Mutating a nanobody against a Micrococcales thioredoxin-like protein

The starting design is a 114-residue nanobody that sits against a mostly helical surface of a thioredoxin-like fold domain-containing protein from Micrococcales. Nothing here has been tested at the bench: all structures and effects on binding are model predictions.

Target: MRTPATSPSARITVLSAPACHFCEDADAAIEAIGQDFAIEVEHLAIESPEGARLVAEHRPAMTPLVLVDGEFFSAGRLPRRKMIRMLSRRASDAETLALMNGVHRGQ

Starting nanobody: QVQLVESGGGLVQAEGSLRLSCLVSGDNTFFGALGWYRQAPGKQREFVARIIGINRTKYADSVRGRFTISKDNSKKTLYLQMGSLQPEDTAVYYCRLLVDEEYWGQGTQVTVSS

This is the structural model for those sequences.
Amino acid sequence: MRTPATSPSARITVLSAPACHFCEDADAAIEAIGQDFAIEVEHLAIESPEGARLVAEHRPAMTPLVLVDGEFFSAGRLPRRKMIRMLSRRASDAETLALMNGVHRGQ
Amino acid sequence: QVQLVESGGGLVQAEGSLRLSCLVSGDNTFFGALGWYRQAPGKQREFVARIIGINRTKYADSVRGRFTISKDNSKKTLYLQMGSLQPEDTAVYYCRLLVDEEYWGQGTQVTVSS
């Protein structure tokens, strides 16, 4: 028997600049969140080729630019309550979806 | 301002039961990761249980099957139902909340006599 595969609740991309206080704040918040929530975190520098592309696409007014599953989430000071509320809702939705789909558990 | 106040601790005989409560105050604060930790004299604080969202729970192996975490959103109260208590469960129990920052209660003493 196999246990169900566990996947992250969210993929979080943090696009940062050097010496950025809001970036440091976001990093600390995301680290704390990751202790309780299943998240995958990718850090990108604003100067990197992918970073430049994301800036052109999302045109953030401030750093860090934070994406959740590739979609705009925030720019500037990370709205910690907003992120934690979103992750909490996903955790509840995932449980509901598993029950509705009849996901089998080992024993 | 966020405050966590535990209650329900006390002295209980082995194999007994207790229910701990943690009242969370502050506007829009009763969500995120809520949990219980404990610290016995001379030991490090250790994880007991956590609840996220409606009912996503996790338990330390040492309490699985004996303890149940739950919450009542209307009362803004987190619970820990502790059954089959043993002397090794003797500790100060702390309520924890991660809603934006990490918040801790003052703790409530649980003492299990043999």

Residues are numbered sequentially along each chain, without an antibody scheme. In CDR1, the Asn28 backbone hydrogen-bonds to target Arg81, Phe31 lies against target Arg81, Ile84 and Arg85, and Ala33 meets target Asp36 and Phe37. In CDR2, Ile52 touches target Asp36, Phe37 and Ser88, the Ile54 backbone hydrogen-bonds to target Ser92, and Asn55 rests on target Glu95. Salt bridges join nanobody Arg50 and Arg96 to target Asp36, and nanobody Asp100 to target Arg81.

Step 1. D100L, in CDR3, brings a large predicted loss. Asp100 both touches target Arg81 and pairs with its charge, whereas the leucine variant has no reliable pose. Leucine cannot form a salt bridge, which is the likely cause. The starting design stays.

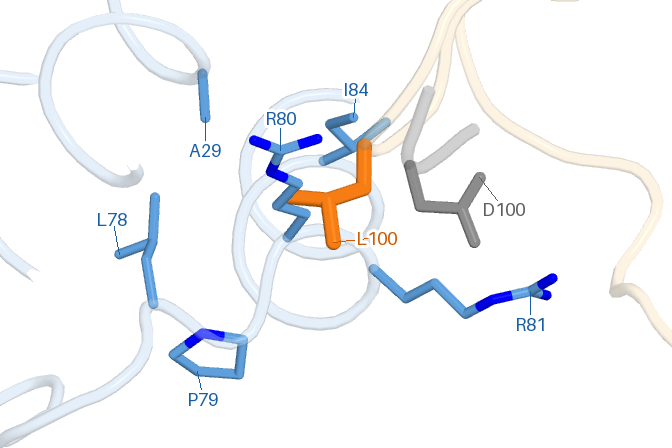
D100L laid onto the earlier pose near target Arg80, Arg81 and Ile84, with the old side chain gray, the new one orange and target residues blue. Here and below, any dashes link polar atoms that lie close in one sampled model; a bond that most other predictions lack is treated as absent in the text.

Step 2. With R50K, in CDR2, predicted affinity increases. Arg50 presses against target Asp36 and forms a salt bridge; lysine keeps the bridge without the close packing. Its slimmer tip may fit more easily here, though the contacts alone do not explain the gain. R50K is carried forward.

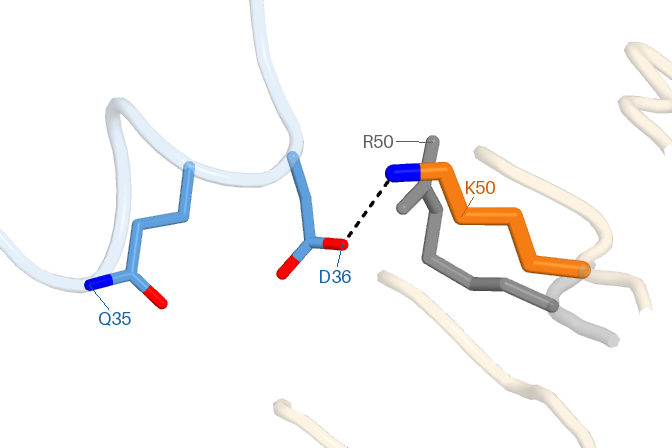
R50K beside target Gln35 and Asp36.

Step 3. L98T is strongly disfavored by the calculation. In the best design so far, Leu98 of CDR3 lies against target Ile84; with threonine, the complex cannot be placed with confidence. A shorter, more polar side chain probably fails to cover this hydrophobic spot. Leu98 stays.

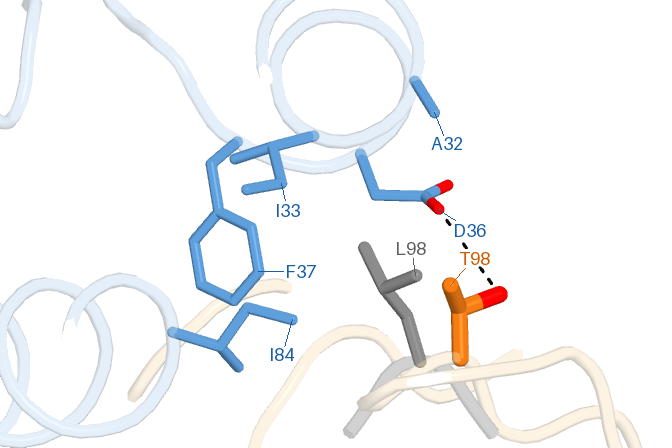
L98T with target Ile33, Asp36, Phe37 and Ile84.

Step 4. For D100A, predicted binding is much weaker. Alanine removes the carboxylate that pairs with target Arg81, and no dependable pose emerges. Since a small neutral residue fares poorly too, the trouble with leucine is unlikely to be bulk alone. Asp100 is retained.

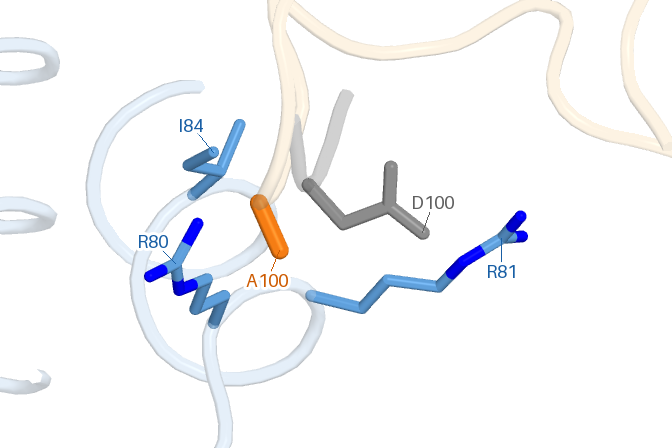
D100A laid onto the earlier pose, near target Arg80, Arg81 and Ile84.

Step 5. The predicted effect of A33L is strongly negative. Ala33 of CDR1 sits against target Asp36, and the leucine variant has no trustworthy pose. The space may accommodate a methyl group and little more, especially beside a carboxylate that needs polar partners. The alanine stays.

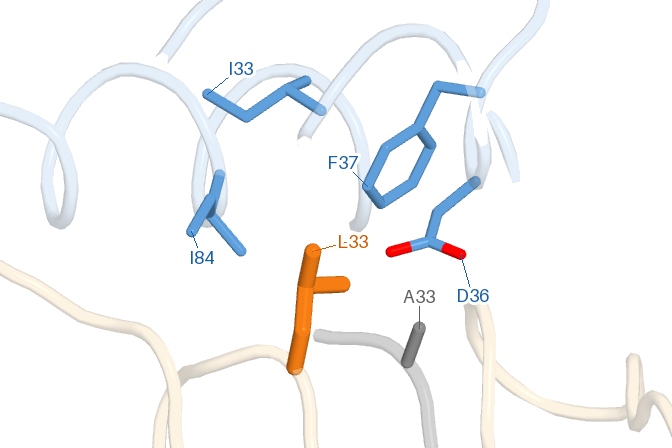
A33L with target Ile33, Asp36, Phe37 and Ile84.

Step 6. G32W gives a large predicted loss. Gly32 of CDR1 hydrogen-bonds through its backbone to target Ser88, while the tryptophan variant's placement is uncertain. A backbone lying this close to the target helix probably leaves no room for an indole ring. Glycine is kept.

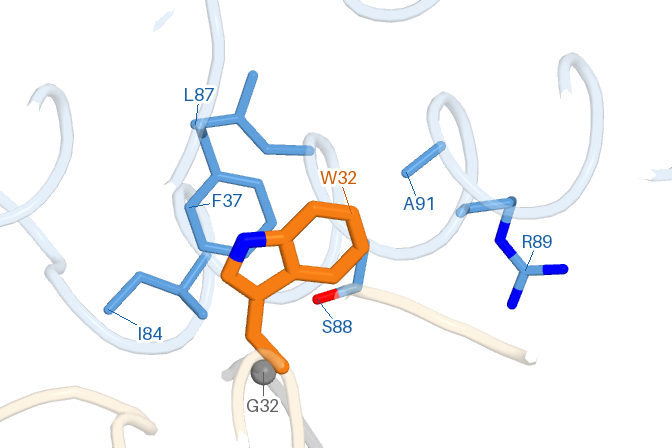
G32W laid onto the earlier pose, among target Phe37, Ile84, Leu87 and Ser88.

Step 7. D27N leaves predicted affinity essentially unchanged. Aspartate and asparagine alike only graze target Arg81 from this CDR1 position. The negative charge seems too peripheral to matter, unlike that of nanobody Asp100. The mutation is not adopted.

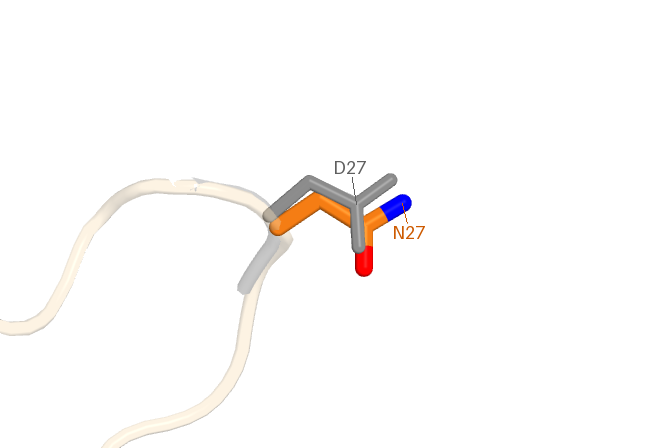
D27N, with no target residue close enough to be drawn.

Step 8. With F31Y, predicted affinity decreases sharply. Phe31 of CDR1 rests on target Ile84 and Arg85, but adding a hydroxyl leaves the model without a convincing pose. The ring may sit too snugly to be lengthened, or the hydroxyl may be buried without a partner. Phe31 remains.

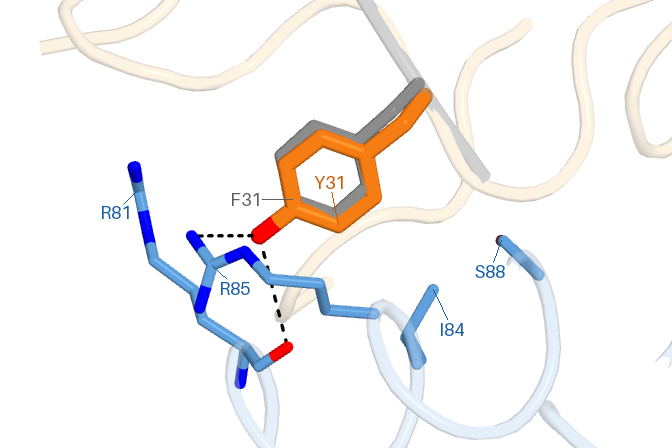
F31Y against target Arg81, Ile84, Arg85 and Ser88.

Step 9. R56S, in CDR2, is favored by the calculation. Arg56 only brushes target Glu95, whereas serine settles against target Ala91. Elsewhere, nanobody Lys50 gains a hydrogen bond to the backbone of target Asp36, nanobody Asn55 gains one to target Thr96, and nanobody Leu98 reaches target Asp36. Removing a long, little-used side chain may let the loops seat more closely. The best design so far now carries R50K/R56S.

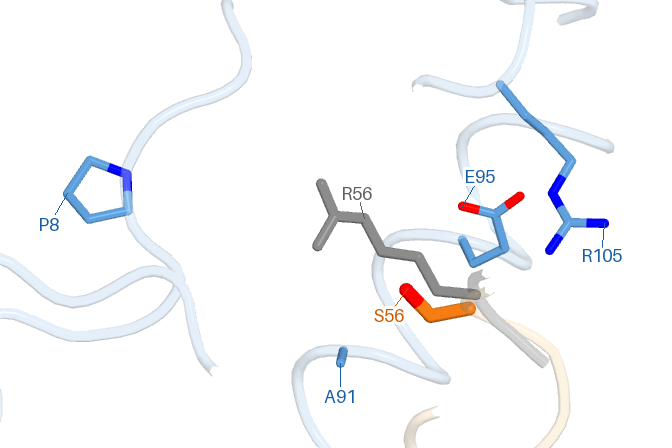
R56S near target Ala91, Glu95 and Arg105.

Step 10. I52V produces a predicted loss. Ile52 of CDR2 spans target Phe37 and Ser88; valine keeps Phe37 but trades Ser88 for Asp36. The hydrogen bond from nanobody Asn55 to target Thr96 also disappears, suggesting that isoleucine's extra carbon helps position the loop. Ile52 stays.

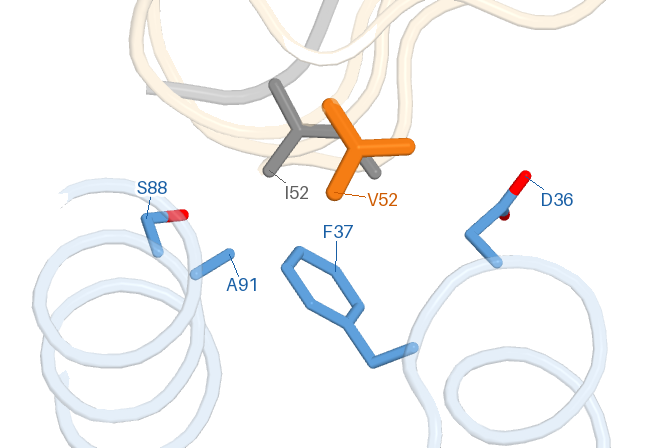
I52V with target Asp36, Phe37, Ser88 and Ala91.

Step 11. The predicted effect of N55G is negative. Asn55 lies on target Glu95 and hydrogen-bonds to target Thr96, while glycine makes no lasting contact. Nanobody Ile52 picks up target Asp36 as nanobody Leu98 loses it. The amide appears to secure this edge of the interface, and it is retained.

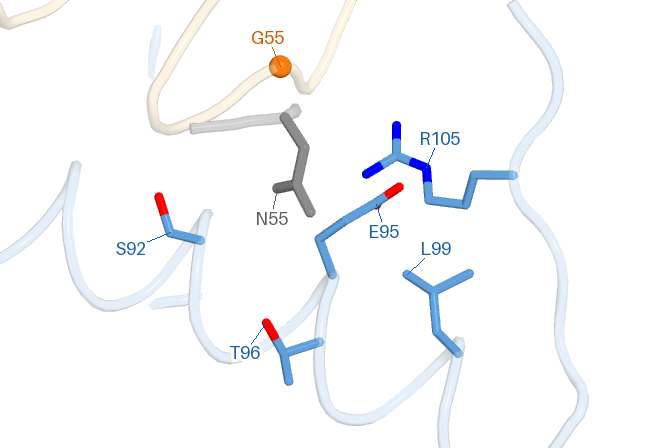
N55G near target Ser92, Glu95, Thr96 and Leu99.

Step 12. G53L is heavily disfavored by the calculation. Gly53 of CDR2 lightly touches target Ser88 and Ser92, and the leucine variant yields no credible pose. Leucine may collide with the helix or disturb a turn that needs glycine's flexibility, so sparse contact need not mean spare room. Gly53 stays.

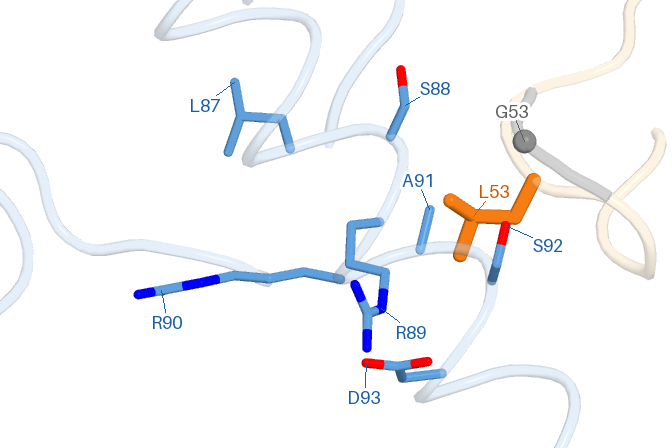
G53L laid onto the earlier pose, near target Ser88, Ala91 and Ser92.

Step 13. The reversion K50R makes no clear difference to predicted binding. Lysine has a salt bridge and a backbone hydrogen bond with target Asp36; arginine simply leans on that residue. Nanobody Ile52 gains contact with Asp36 while nanobody Leu98 loses it. The contacts do not explain the tie, but lysine's earlier advantage may depend on the residue at nanobody position 56. Lys50 is kept.

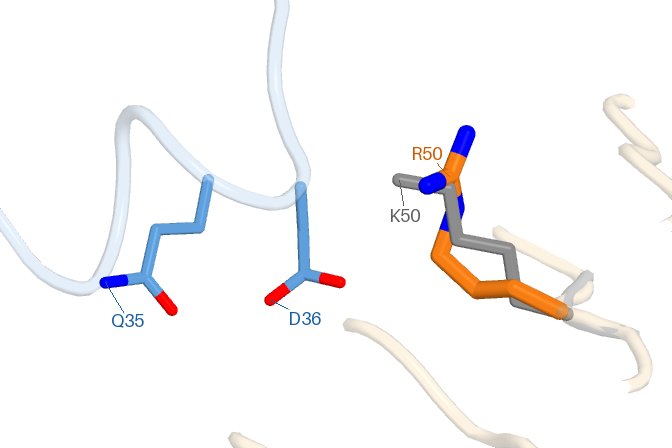
K50R beside target Gln35 and Asp36.

Step 14. For T29V, in CDR1, the predicted effect is neutral. Threonine and the similarly shaped valine both just skim target Arg81, so the hydroxyl seems dispensable. Nanobody Leu98 loses contact with target Asp36 at no evident cost. The mutation is not carried forward.

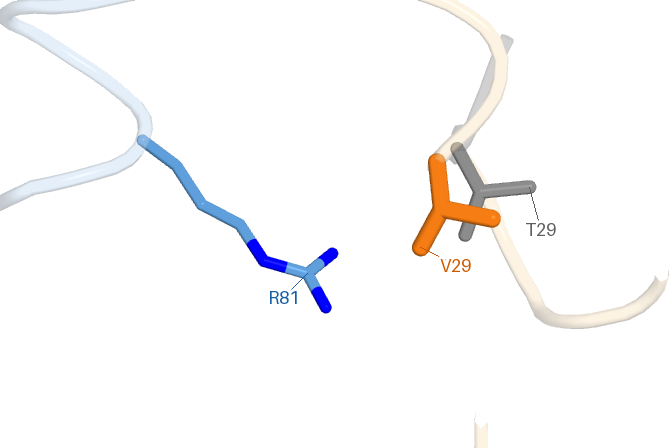
T29V near target Arg81.

Step 15. D100Y makes predicted binding far weaker. Tyrosine still lies against target Arg81, but the salt bridge is gone, as is the hydrogen bond between nanobody Asn55 and target Thr96. Together with leucine and alanine, this suggests that contact cannot substitute for the negative charge. Asp100 stays.

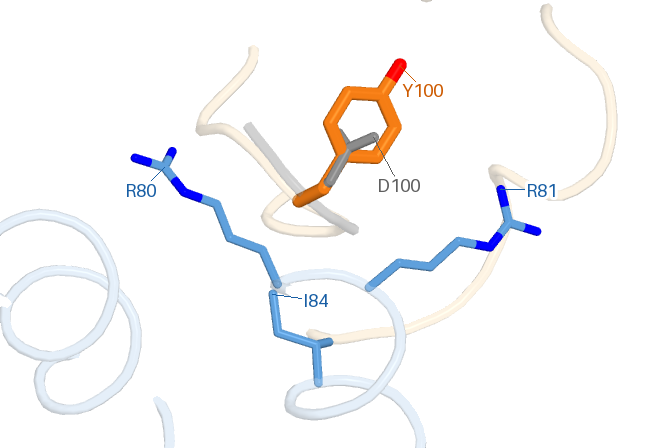
D100Y with target Arg80, Arg81 and Ile84.

Step 16. Predicted affinity decreases with F31V. Phenylalanine covers target Arg81, Ile84 and Arg85, whereas valine only grazes target Ile84 and Ser88. Nanobody Asn28 and Lys50 lose their hydrogen bonds to target Arg81 and Asp36, respectively, and nanobody Ala33 leaves target Phe37, although nanobody Leu98 gains target Ala32. Valine seems too small for a space that tyrosine may overfill. Phe31 is retained.

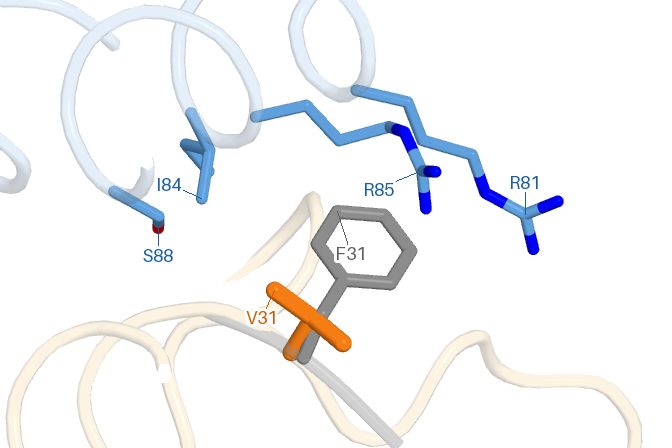
F31V against target Arg81, Ile84, Arg85 and Ser88.

Step 17. L98M yields a predicted gain. Leucine by now touches target Ile33, Asp36 and Ile84; methionine keeps these and adds target Ala32. Its longer, flexible chain probably follows this largely hydrophobic patch better, consistent with the loss predicted for the shorter threonine. L98M is carried forward.

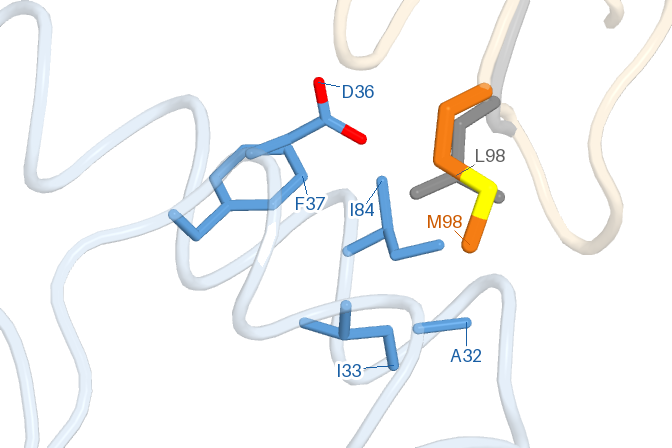
L98M with target Ala32, Ile33, Asp36 and Ile84.

The best design overall is R50K/R56S/L98M, with a confidently modelled interface and much stronger predicted binding than the start.

Final nanobody: QVQLVESGGGLVQAEGSLRLSCLVSGDNTFFGALGWYRQAPGKQREFVAKIIGINSTKYADSVRGRFTISKDNSKKTLYLQMGSLQPEDTAVYYCRLMVDEEYWGQGTQVTVSS

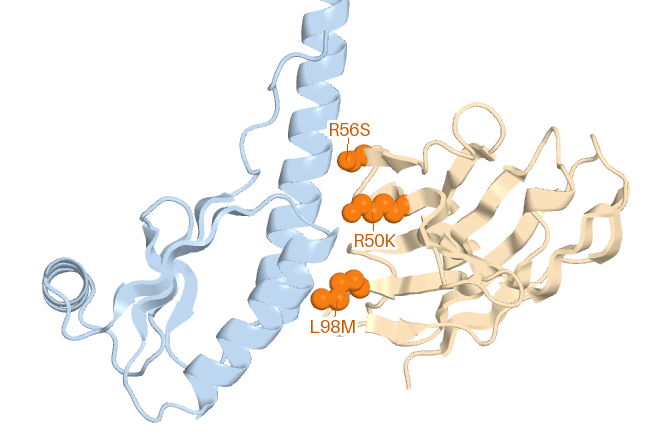
The final complex, with the target pale blue, the nanobody pale orange and the side chains changed by R50K/R56S/L98M as orange spheres.

Against this target, the predictions favor hydrophobic packing around target Ile84, flanked by charge pairs. Target Arg81 calls for an acidic partner, nanobody Asp100. Target Asp36 is met by basic residues: in the final model, nanobody Arg96 supplies the salt bridge and nanobody Lys50 a hydrogen bond to its backbone, though arginine at 50 does about as well alongside Ser56.

On the nanobody, the preferred packing residues are phenylalanine at 31, against target Arg81, Ile84 and Arg85; methionine at 98, reaching target Ala32, Ile33 and Ile84; and isoleucine at 52, across target Phe37 and Ser88. At the edge, the calculation favors a polar asparagine at 55 for target Thr96 and a small serine at 56 beside target Ala91. Nanobody positions 27 and 29 tolerate conservative changes without a predicted gain.

The changes to avoid, by these predictions, are neutralizing nanobody Asp100, shortening the side chains at 31, 52, 55 or 98, adding a hydroxyl to Phe31, and introducing bulk at nanobody Gly32, Ala33 or Gly53.